Biochemist: What is the target, and where does the binder sit?

Structural biologist: It is an antitoxin Xre/MbcA/ParS-like toxin-binding domain-containing protein from Microbacterium. The binder, a nanobody, covers helices and neighbouring loops that mix hydrophobic and charged side chains. The structures and binding outcomes are all computed predictions, not measurements.

Biochemist: The target sequence is MTGENTTTGESPLFGDDAARLGRDIVEQSIAHDIAAVRARLRELWTDPAIDVWLTSPNSHLDGARPIDVLALTGVETVMEAIDVEIAGGSR

The starting binder is QVQLVESGGGVVQPGRSLRLSCAASGFTFRRAFSGWYRQAPGKQRELVARILGDSGITNYADSVKGRFTISRDNSKNTMYLQMNSLKPEDTAVYYCAAEVYFFDRPPKDYWGQGTQVTVSS

Structure prediction before any mutation:
Amino acid sequence: MTGENTTTGESPLFGDDAARLGRDIVEQSIAHDIAAVRARLRELWTDPAIDVWLTSPNSHLDGARPIDVLALTGVETVMEAIDVEIAGGSR
Amino acid sequence: QVQLVESGGGVVQPGRSLRLSCAASGFTFRRAFSGWYRQAPGKQRELVARILGDSGITNYADSVKGRFTISRDNSKNTMYLQMNSLKPEDTAVYYCAAEVYFFDRPPKDYWGQGTQVTVSS
Repeated sequence: MTGENTTTGESPLFGDDAARLGRDIVEQSIAHDIAAVRARLRELWTDPAIDVWLTSPNSHLDGARPIDVLALTGVETVMEAIDVEIAGGSR
Repeated sequence: QVQLVESGGGVVQPGRSLRLSCAASGFTFRRAFSGWYRQAPGKQRELVARILGDSGITNYADSVKGRFTISRDNSKNTMYLQMNSLKPEDTAVYYCAAEVYFFDRPPKDYWGQGTQVTVSS
């Protein structure tokens, strides 16, 4: 087993109807975390600047986009990158 | 990067217990669907047990209900399979698997390398 597969919207592992409800919950959780991060960053940046930051590779996240890290691990793991931006004023 | 690492396999006598562990990095089990699959020699891989994120939904194969329990410890980002009352037909390679969600991209499936469980006298 190679350890990963790319899917086209539903996983062959968990693509049944029972998984569909859980998928909606995960997507809602991600949306809530994005909103929380945006609310914190609005004190410093405009919404377009926040969008650029969220979708740009970030060196403090080993080159990952903050929005992807947020989706994968939640807001806590992105907080260090946010704190660096706030403390350094780098943008 | 996403990684899954299984441990806890071994050789045991029928009727005994084992606990498998799956440590994850690069994502949290809270935000993913995950489960245990097994593949016995000459057979196709089959789902044993699964947890669907934070939904509270778990499912088990009929052949393991009442004997196996899936669980996870979010503080250690580790998923477990407690296997009680083991039988020779439980002999297989056990794989940890996860469906991991990304923003604006399709979800992606990841597998561990597998851990051998052998039930024999």

Numbering runs sequentially along each chain, without an antibody scheme. Each variant edits the incumbent, the best binder so far. First, R31H with L52E. In CDR1, R31 forms a salt bridge with target D33, touches target I30 and hydrogen-bonds to the target backbone at L70 and A71. In CDR2, L52 rests on target A18 and A19. Is the variant better, worse or the same?

Structural biologist: Predicted to be about the same. H31 keeps those backbone bonds and hydrogen-bonds to target D33, while binder R30 takes over the salt bridge, which may compensate. E52 only grazes the target.

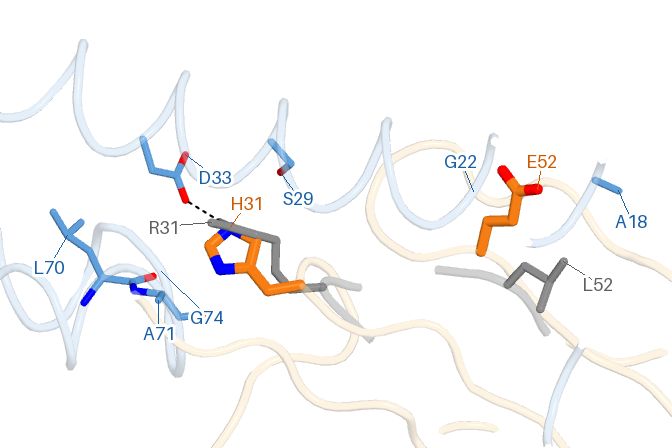
R31H and L52E, with old side chains gray, new ones orange, and target residues including A18, G22, D33, L70 and A71 blue. Dashes in these pictures mark polar contacts in a single prediction; the text goes by what most predictions agree on, which may be fewer bonds.

Biochemist: T28 in CDR1 lies against target T73, and its backbone hydrogen-bonds to that of target L72. How would you characterise the impact of T28S?

Structural biologist: The modelled bound state is essentially unaltered. Serine keeps both contacts, so threonine's methyl group seems dispensable.

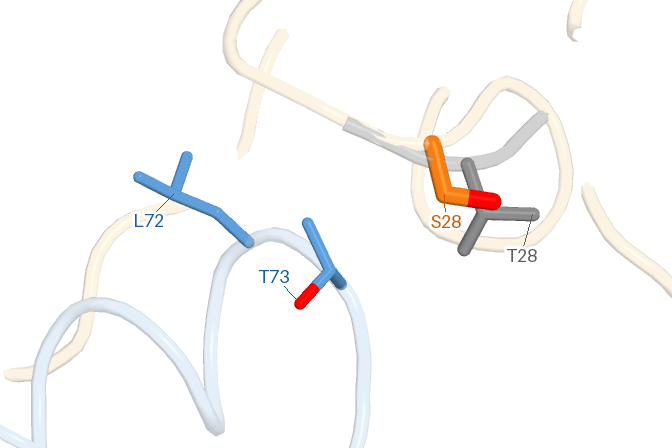
T28S beside target L72 and T73.

Biochemist: V100 in CDR3 just brushes target L72. What's the verdict on V100Y?

Structural biologist: Neutral, with predicted binding about unchanged. Tyrosine packs against that leucine, but binder T28 and R31 each lose a hydrogen bond to the target backbone, perhaps cancelling the gain.

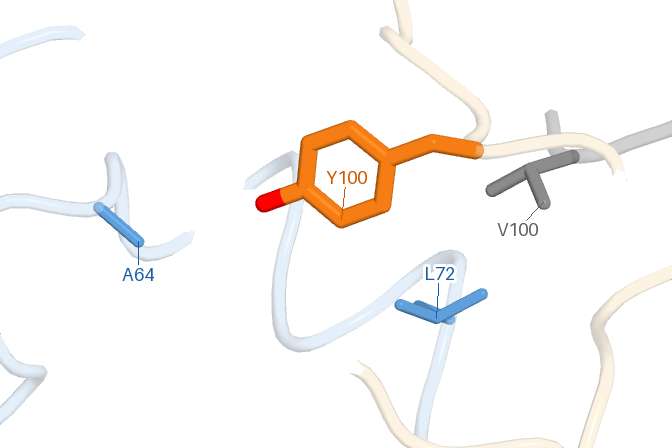
V100Y with target A64 and L72.

Biochemist: F102 in CDR3 sits against target L72. Does F102L give better affinity than the incumbent has?

Structural biologist: No, poorer predicted affinity. Leucine reaches the same residue, so the contacts don't explain it. A flat aromatic ring may fit better than a branched chain.

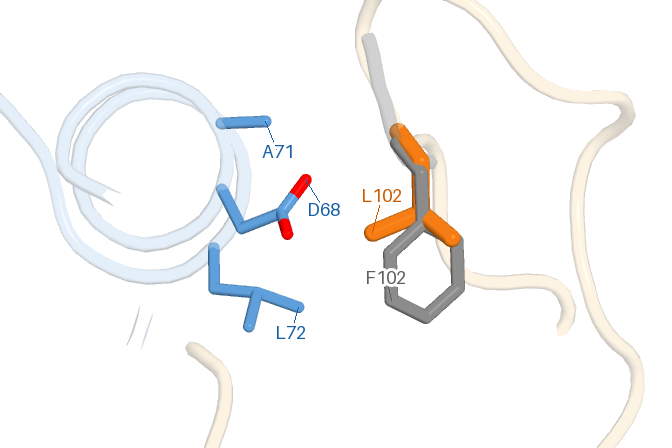
F102L near target D68, A71 and L72.

Biochemist: R50 in CDR2 leans on target F14 and forms a salt bridge with target D16. Would R50K compromise the hold?

Structural biologist: Unlikely; the predicted hold stays about the same. Lysine keeps the packing without the salt bridge, suggesting that this charge pair contributes little.

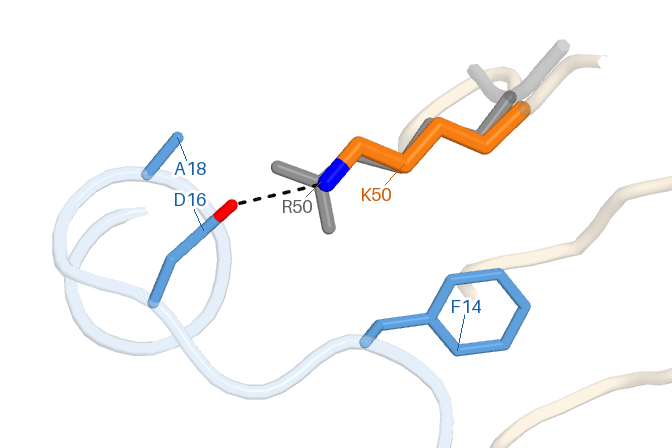
R50K with target F14, D16 and A18.

Biochemist: Back to binder F102, on target L72. Suppose F102Y is introduced. What happens to binding?

Structural biologist: Little change is expected. Tyrosine keeps the contact, which fits a preference for an aromatic ring.

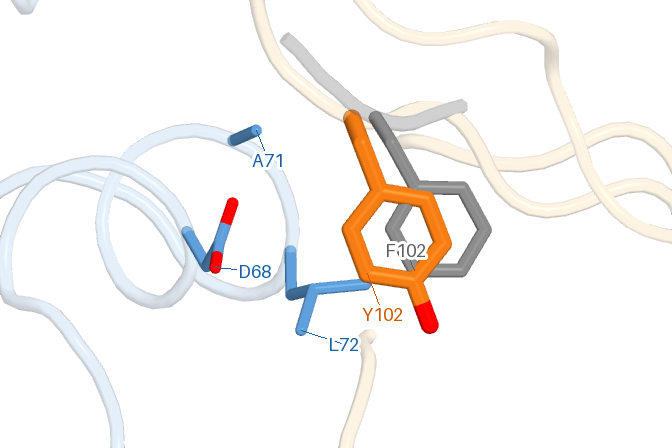
F102Y near target D68, A71 and L72.

Biochemist: R31I replaces the arginine that bonds to target D33 and the target backbone. Is it better, worse or the same?

Structural biologist: Far worse in the prediction, and the model gives no reliable placement. Isoleucine's side chain has neither a charge nor hydrogen-bond donors, so losing those polar links is a plausible cause.

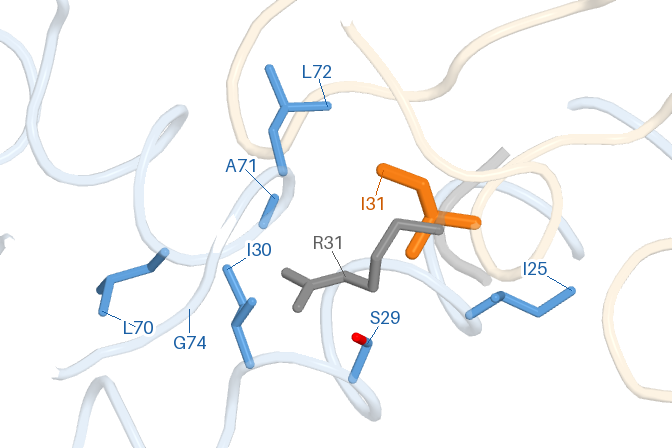
R31I with target residues including S29, I30, L70 and A71.

Biochemist: How does F102N, replacing the ring against target L72, affect the bound state?

Structural biologist: It is predicted to be destabilised. The geometry is too uncertain to read contacts from, but a small polar amide probably substitutes poorly for a broad hydrophobic ring.

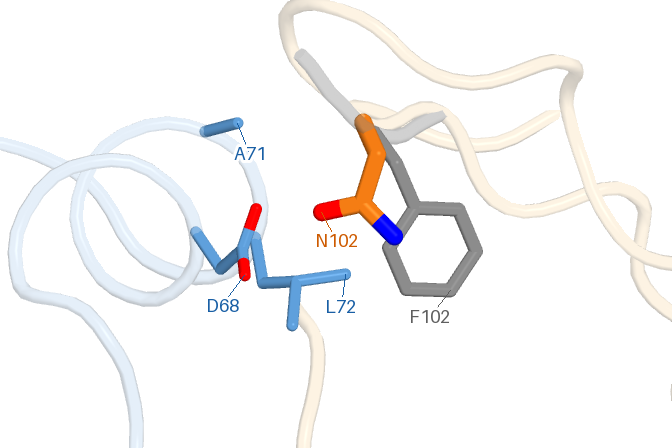
F102N near target D68, A71 and L72.

Biochemist: Now R31S with F33E, both in CDR1. R31 has its polar links around target D33, and F33 covers target F14, A19, G22 and R23. Your verdict?

Structural biologist: Unfavourable, with far weaker predicted binding and no dependable pose. Serine may be too short for those links, and glutamate may put charge on a largely nonpolar patch. Their effects can't be separated.

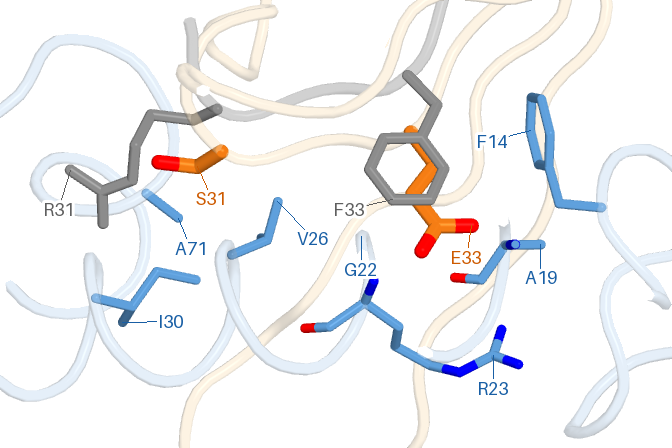
R31S and F33E with target residues including F14, A19, G22, R23 and I30.

Biochemist: Take T28S with F33M. T28 meets target L72 and T73, and F33 covers that patch around target A19. Does the pair give better affinity?

Structural biologist: Yes, better predicted affinity, and this variant replaces the starting design as incumbent. S28 keeps its contacts, while M33 touches target A19, G22 and R23. Binder R31 adds packing with target L72 and T73, and binder Y101 with target E27. T28S alone is neutral, which points to flexible methionine fitting the helix better, though it may need the serine alongside.

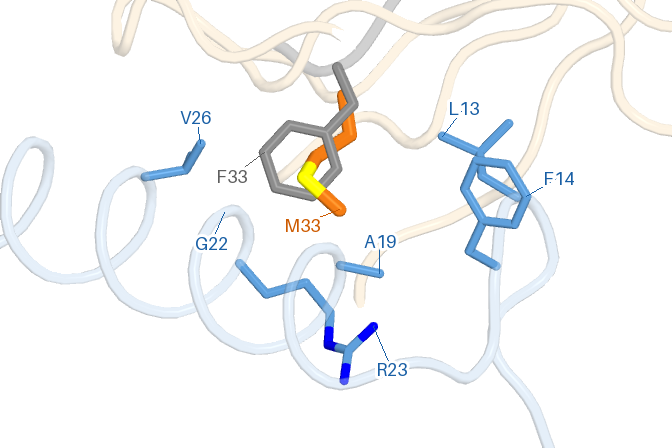
F33M with target residues including F14, A19, G22 and R23.

Biochemist: N59 in CDR2 hardly reaches target A18, and F102 still meets target L72. Would N59Q with F102Y compromise the new incumbent's hold?

Structural biologist: Unlikely; a similar hold is predicted. Both positions keep their contacts. Binder D104 loses a salt bridge with target R65 but also escapes the like charge of target D68, possibly an even trade.

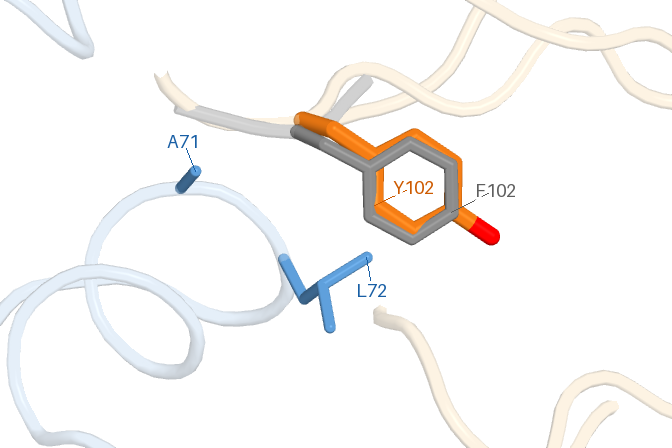
F102Y beside target A71 and L72.

Biochemist: G26 in CDR1 skims target L72. Suppose G26A goes in?

Structural biologist: Probably little change in computed binding. Alanine only grazes target L72 and T73, so its methyl presumably buries little surface.

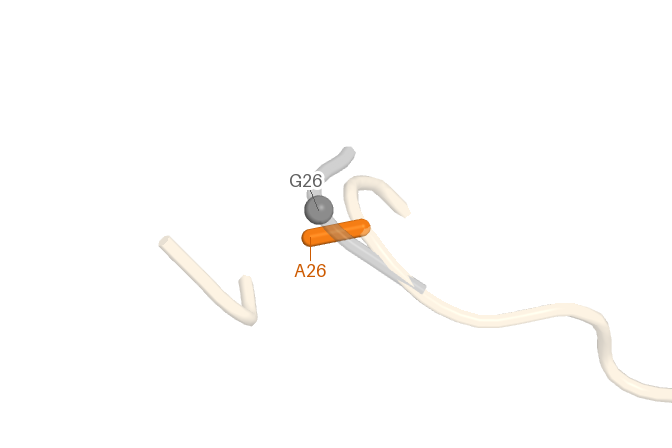
G26A, with no target residue close enough to be drawn.

Biochemist: Next, S28T with Y101N. S28 contacts target L72 and T73, and Y101 in CDR3 spans target R23, V26 and E27. Better, worse or the same?

Structural biologist: Worse, by prediction. Asparagine retains only target V26, although binder E99 gains a salt bridge with target R23. Losing the ring's coverage is a plausible cause. However, while T28 keeps its contacts, binder R31 loses target T73, so neither edit takes sole blame.

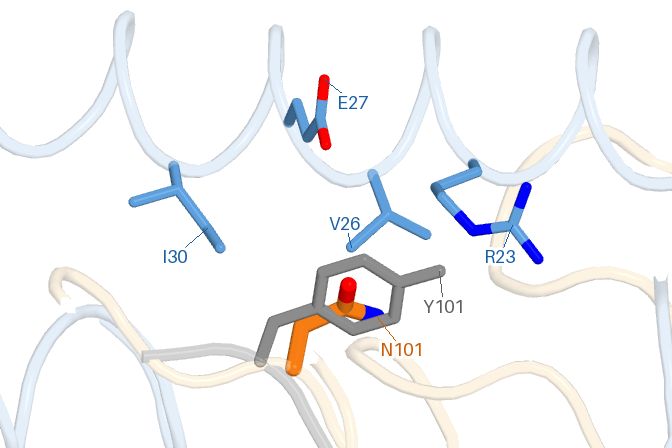
Y101N with target R23, V26, E27 and I30.

Biochemist: F27 in CDR1 rests on target L72, and E99 in CDR3 makes only glancing contact with target R23 in this incumbent. What is the impact of F27Y with E99D?

Structural biologist: The modelled bound state is greatly destabilised. Y27 still meets target L72 and D99 lies against target F14, so the contacts offer no explanation. The added hydroxyl, the shorter acid or both could be responsible.

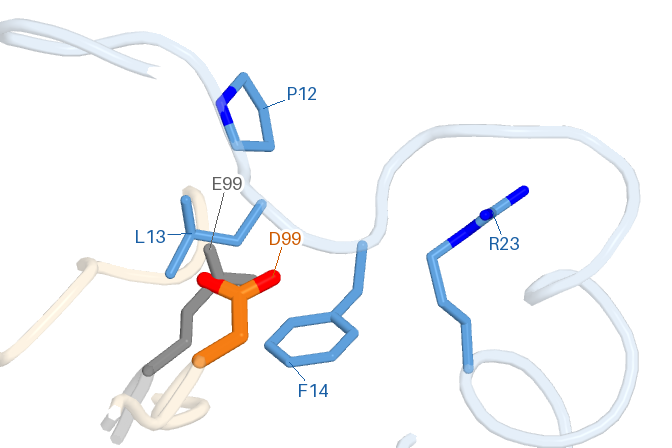
E99D with target P12, L13, F14 and R23.

Biochemist: In CDR3, Y101 spans target R23, V26 and E27, while D104 pairs with target R65 close to target D68. What's the verdict on Y101W with D104E?

Structural biologist: Unfavourable, with weaker predicted binding. Tryptophan keeps the same partners, E104 makes no lasting contact, and binder E99 gains a salt bridge with target R23. D104's bridge also disappears in an earlier neutral variant, so tryptophan's bulk is a suspect, but that edit isn't isolated.

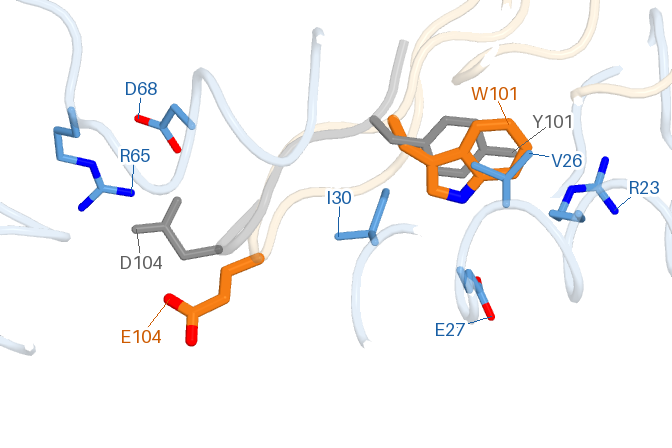
Y101W and D104E with target R23, V26, E27, I30, R65 and D68.

Biochemist: S28 has its backbone bond to target L72 and touches target T73. Does S28P give better affinity?

Structural biologist: No, about equal predicted affinity. Proline, lacking an amide hydrogen, loses the bond but stays against target T73. Binder R31 also sheds some packing, and binder D104 its salt bridge. These contacts seem dispensable here, unless a new one between binder R45 and target M1 compensates.

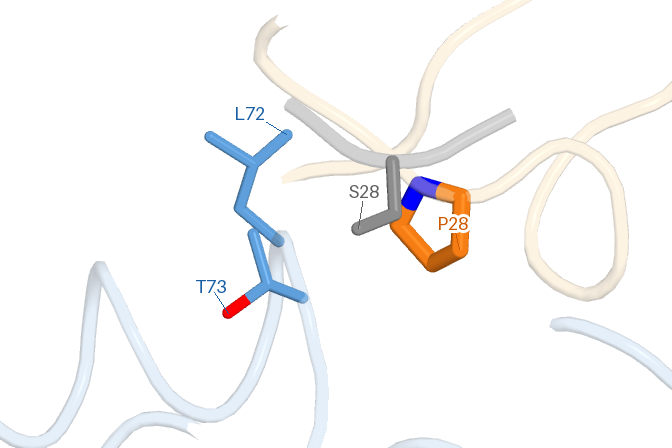
S28P beside target L72 and T73.

Biochemist: V100 still only brushes target L72. Would V100L compromise the hold?

Structural biologist: Unlikely; the hold is predicted to tighten, making this variant the incumbent. Leucine packs against target L72. Binder S55 gains contact with target L21 and binder F103 with target I30, while some contacts go, including binder Y37's hydrogen bond to the target L13 backbone. Tyrosine at this position also reaches target L72, without benefit in the starting design, so leucine may supply the reach with less disruptive bulk.

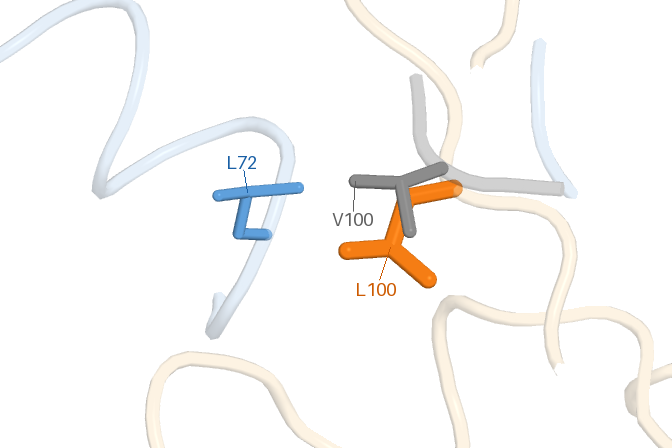
V100L beside target L72.

Biochemist: Which design is best overall?

Structural biologist: This one, carrying T28S, F33M and V100L. It is predicted to bind far better than the start, with a confidently modelled interface. Its sequence is QVQLVESGGGVVQPGRSLRLSCAASGFSFRRAMSGWYRQAPGKQRELVARILGDSGITNYADSVKGRFTISRDNSKNTMYLQMNSLKPEDTAVYYCAAELYFFDRPPKDYWGQGTQVTVSS

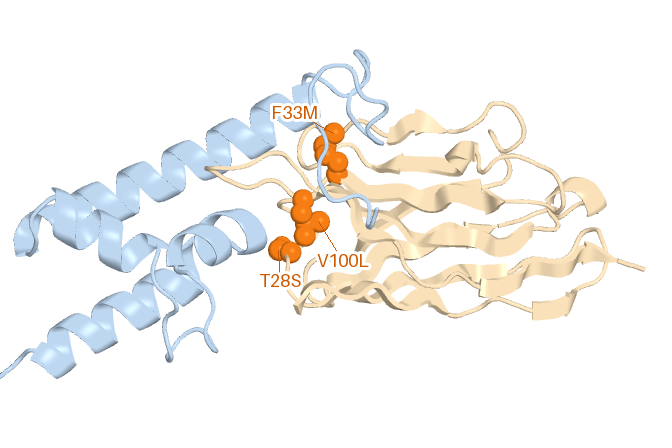
The final complex, with the target pale blue, the binder pale orange, and side chains that differ from the start as orange spheres.

Biochemist: So what does this target want from a binder?

Structural biologist: The predictions favour a hydrophobic cluster around target L72, built from binder F27, leucine at 100 and an aromatic ring at 102, either phenylalanine or tyrosine. At binder 31 they favour a hydrogen-bond donor that reaches target D33 and the target backbone near L70: arginine, or histidine in the one pairing tried.

Along the target helix, they favour methionine at binder 33, seen alongside S28, and keeping binder Y101 over target R23 and V26. Binder F103 covers target I30, I34 and I67, and binder Y37, D109 and W111 surround target L13, though no edit tests these. Binder positions 26, 28, 50, 52 and 59 appear tolerant of the edits tried.

The predictions argue against isoleucine at binder 31 and against removing the ring at binder 102. They also disfavour R31S with F33E, F27Y with E99D, S28T with Y101N, and Y101W with D104E, each judged only as a pair. Touching the same target residues does not guarantee the same predicted binding, so side-chain shape probably matters too.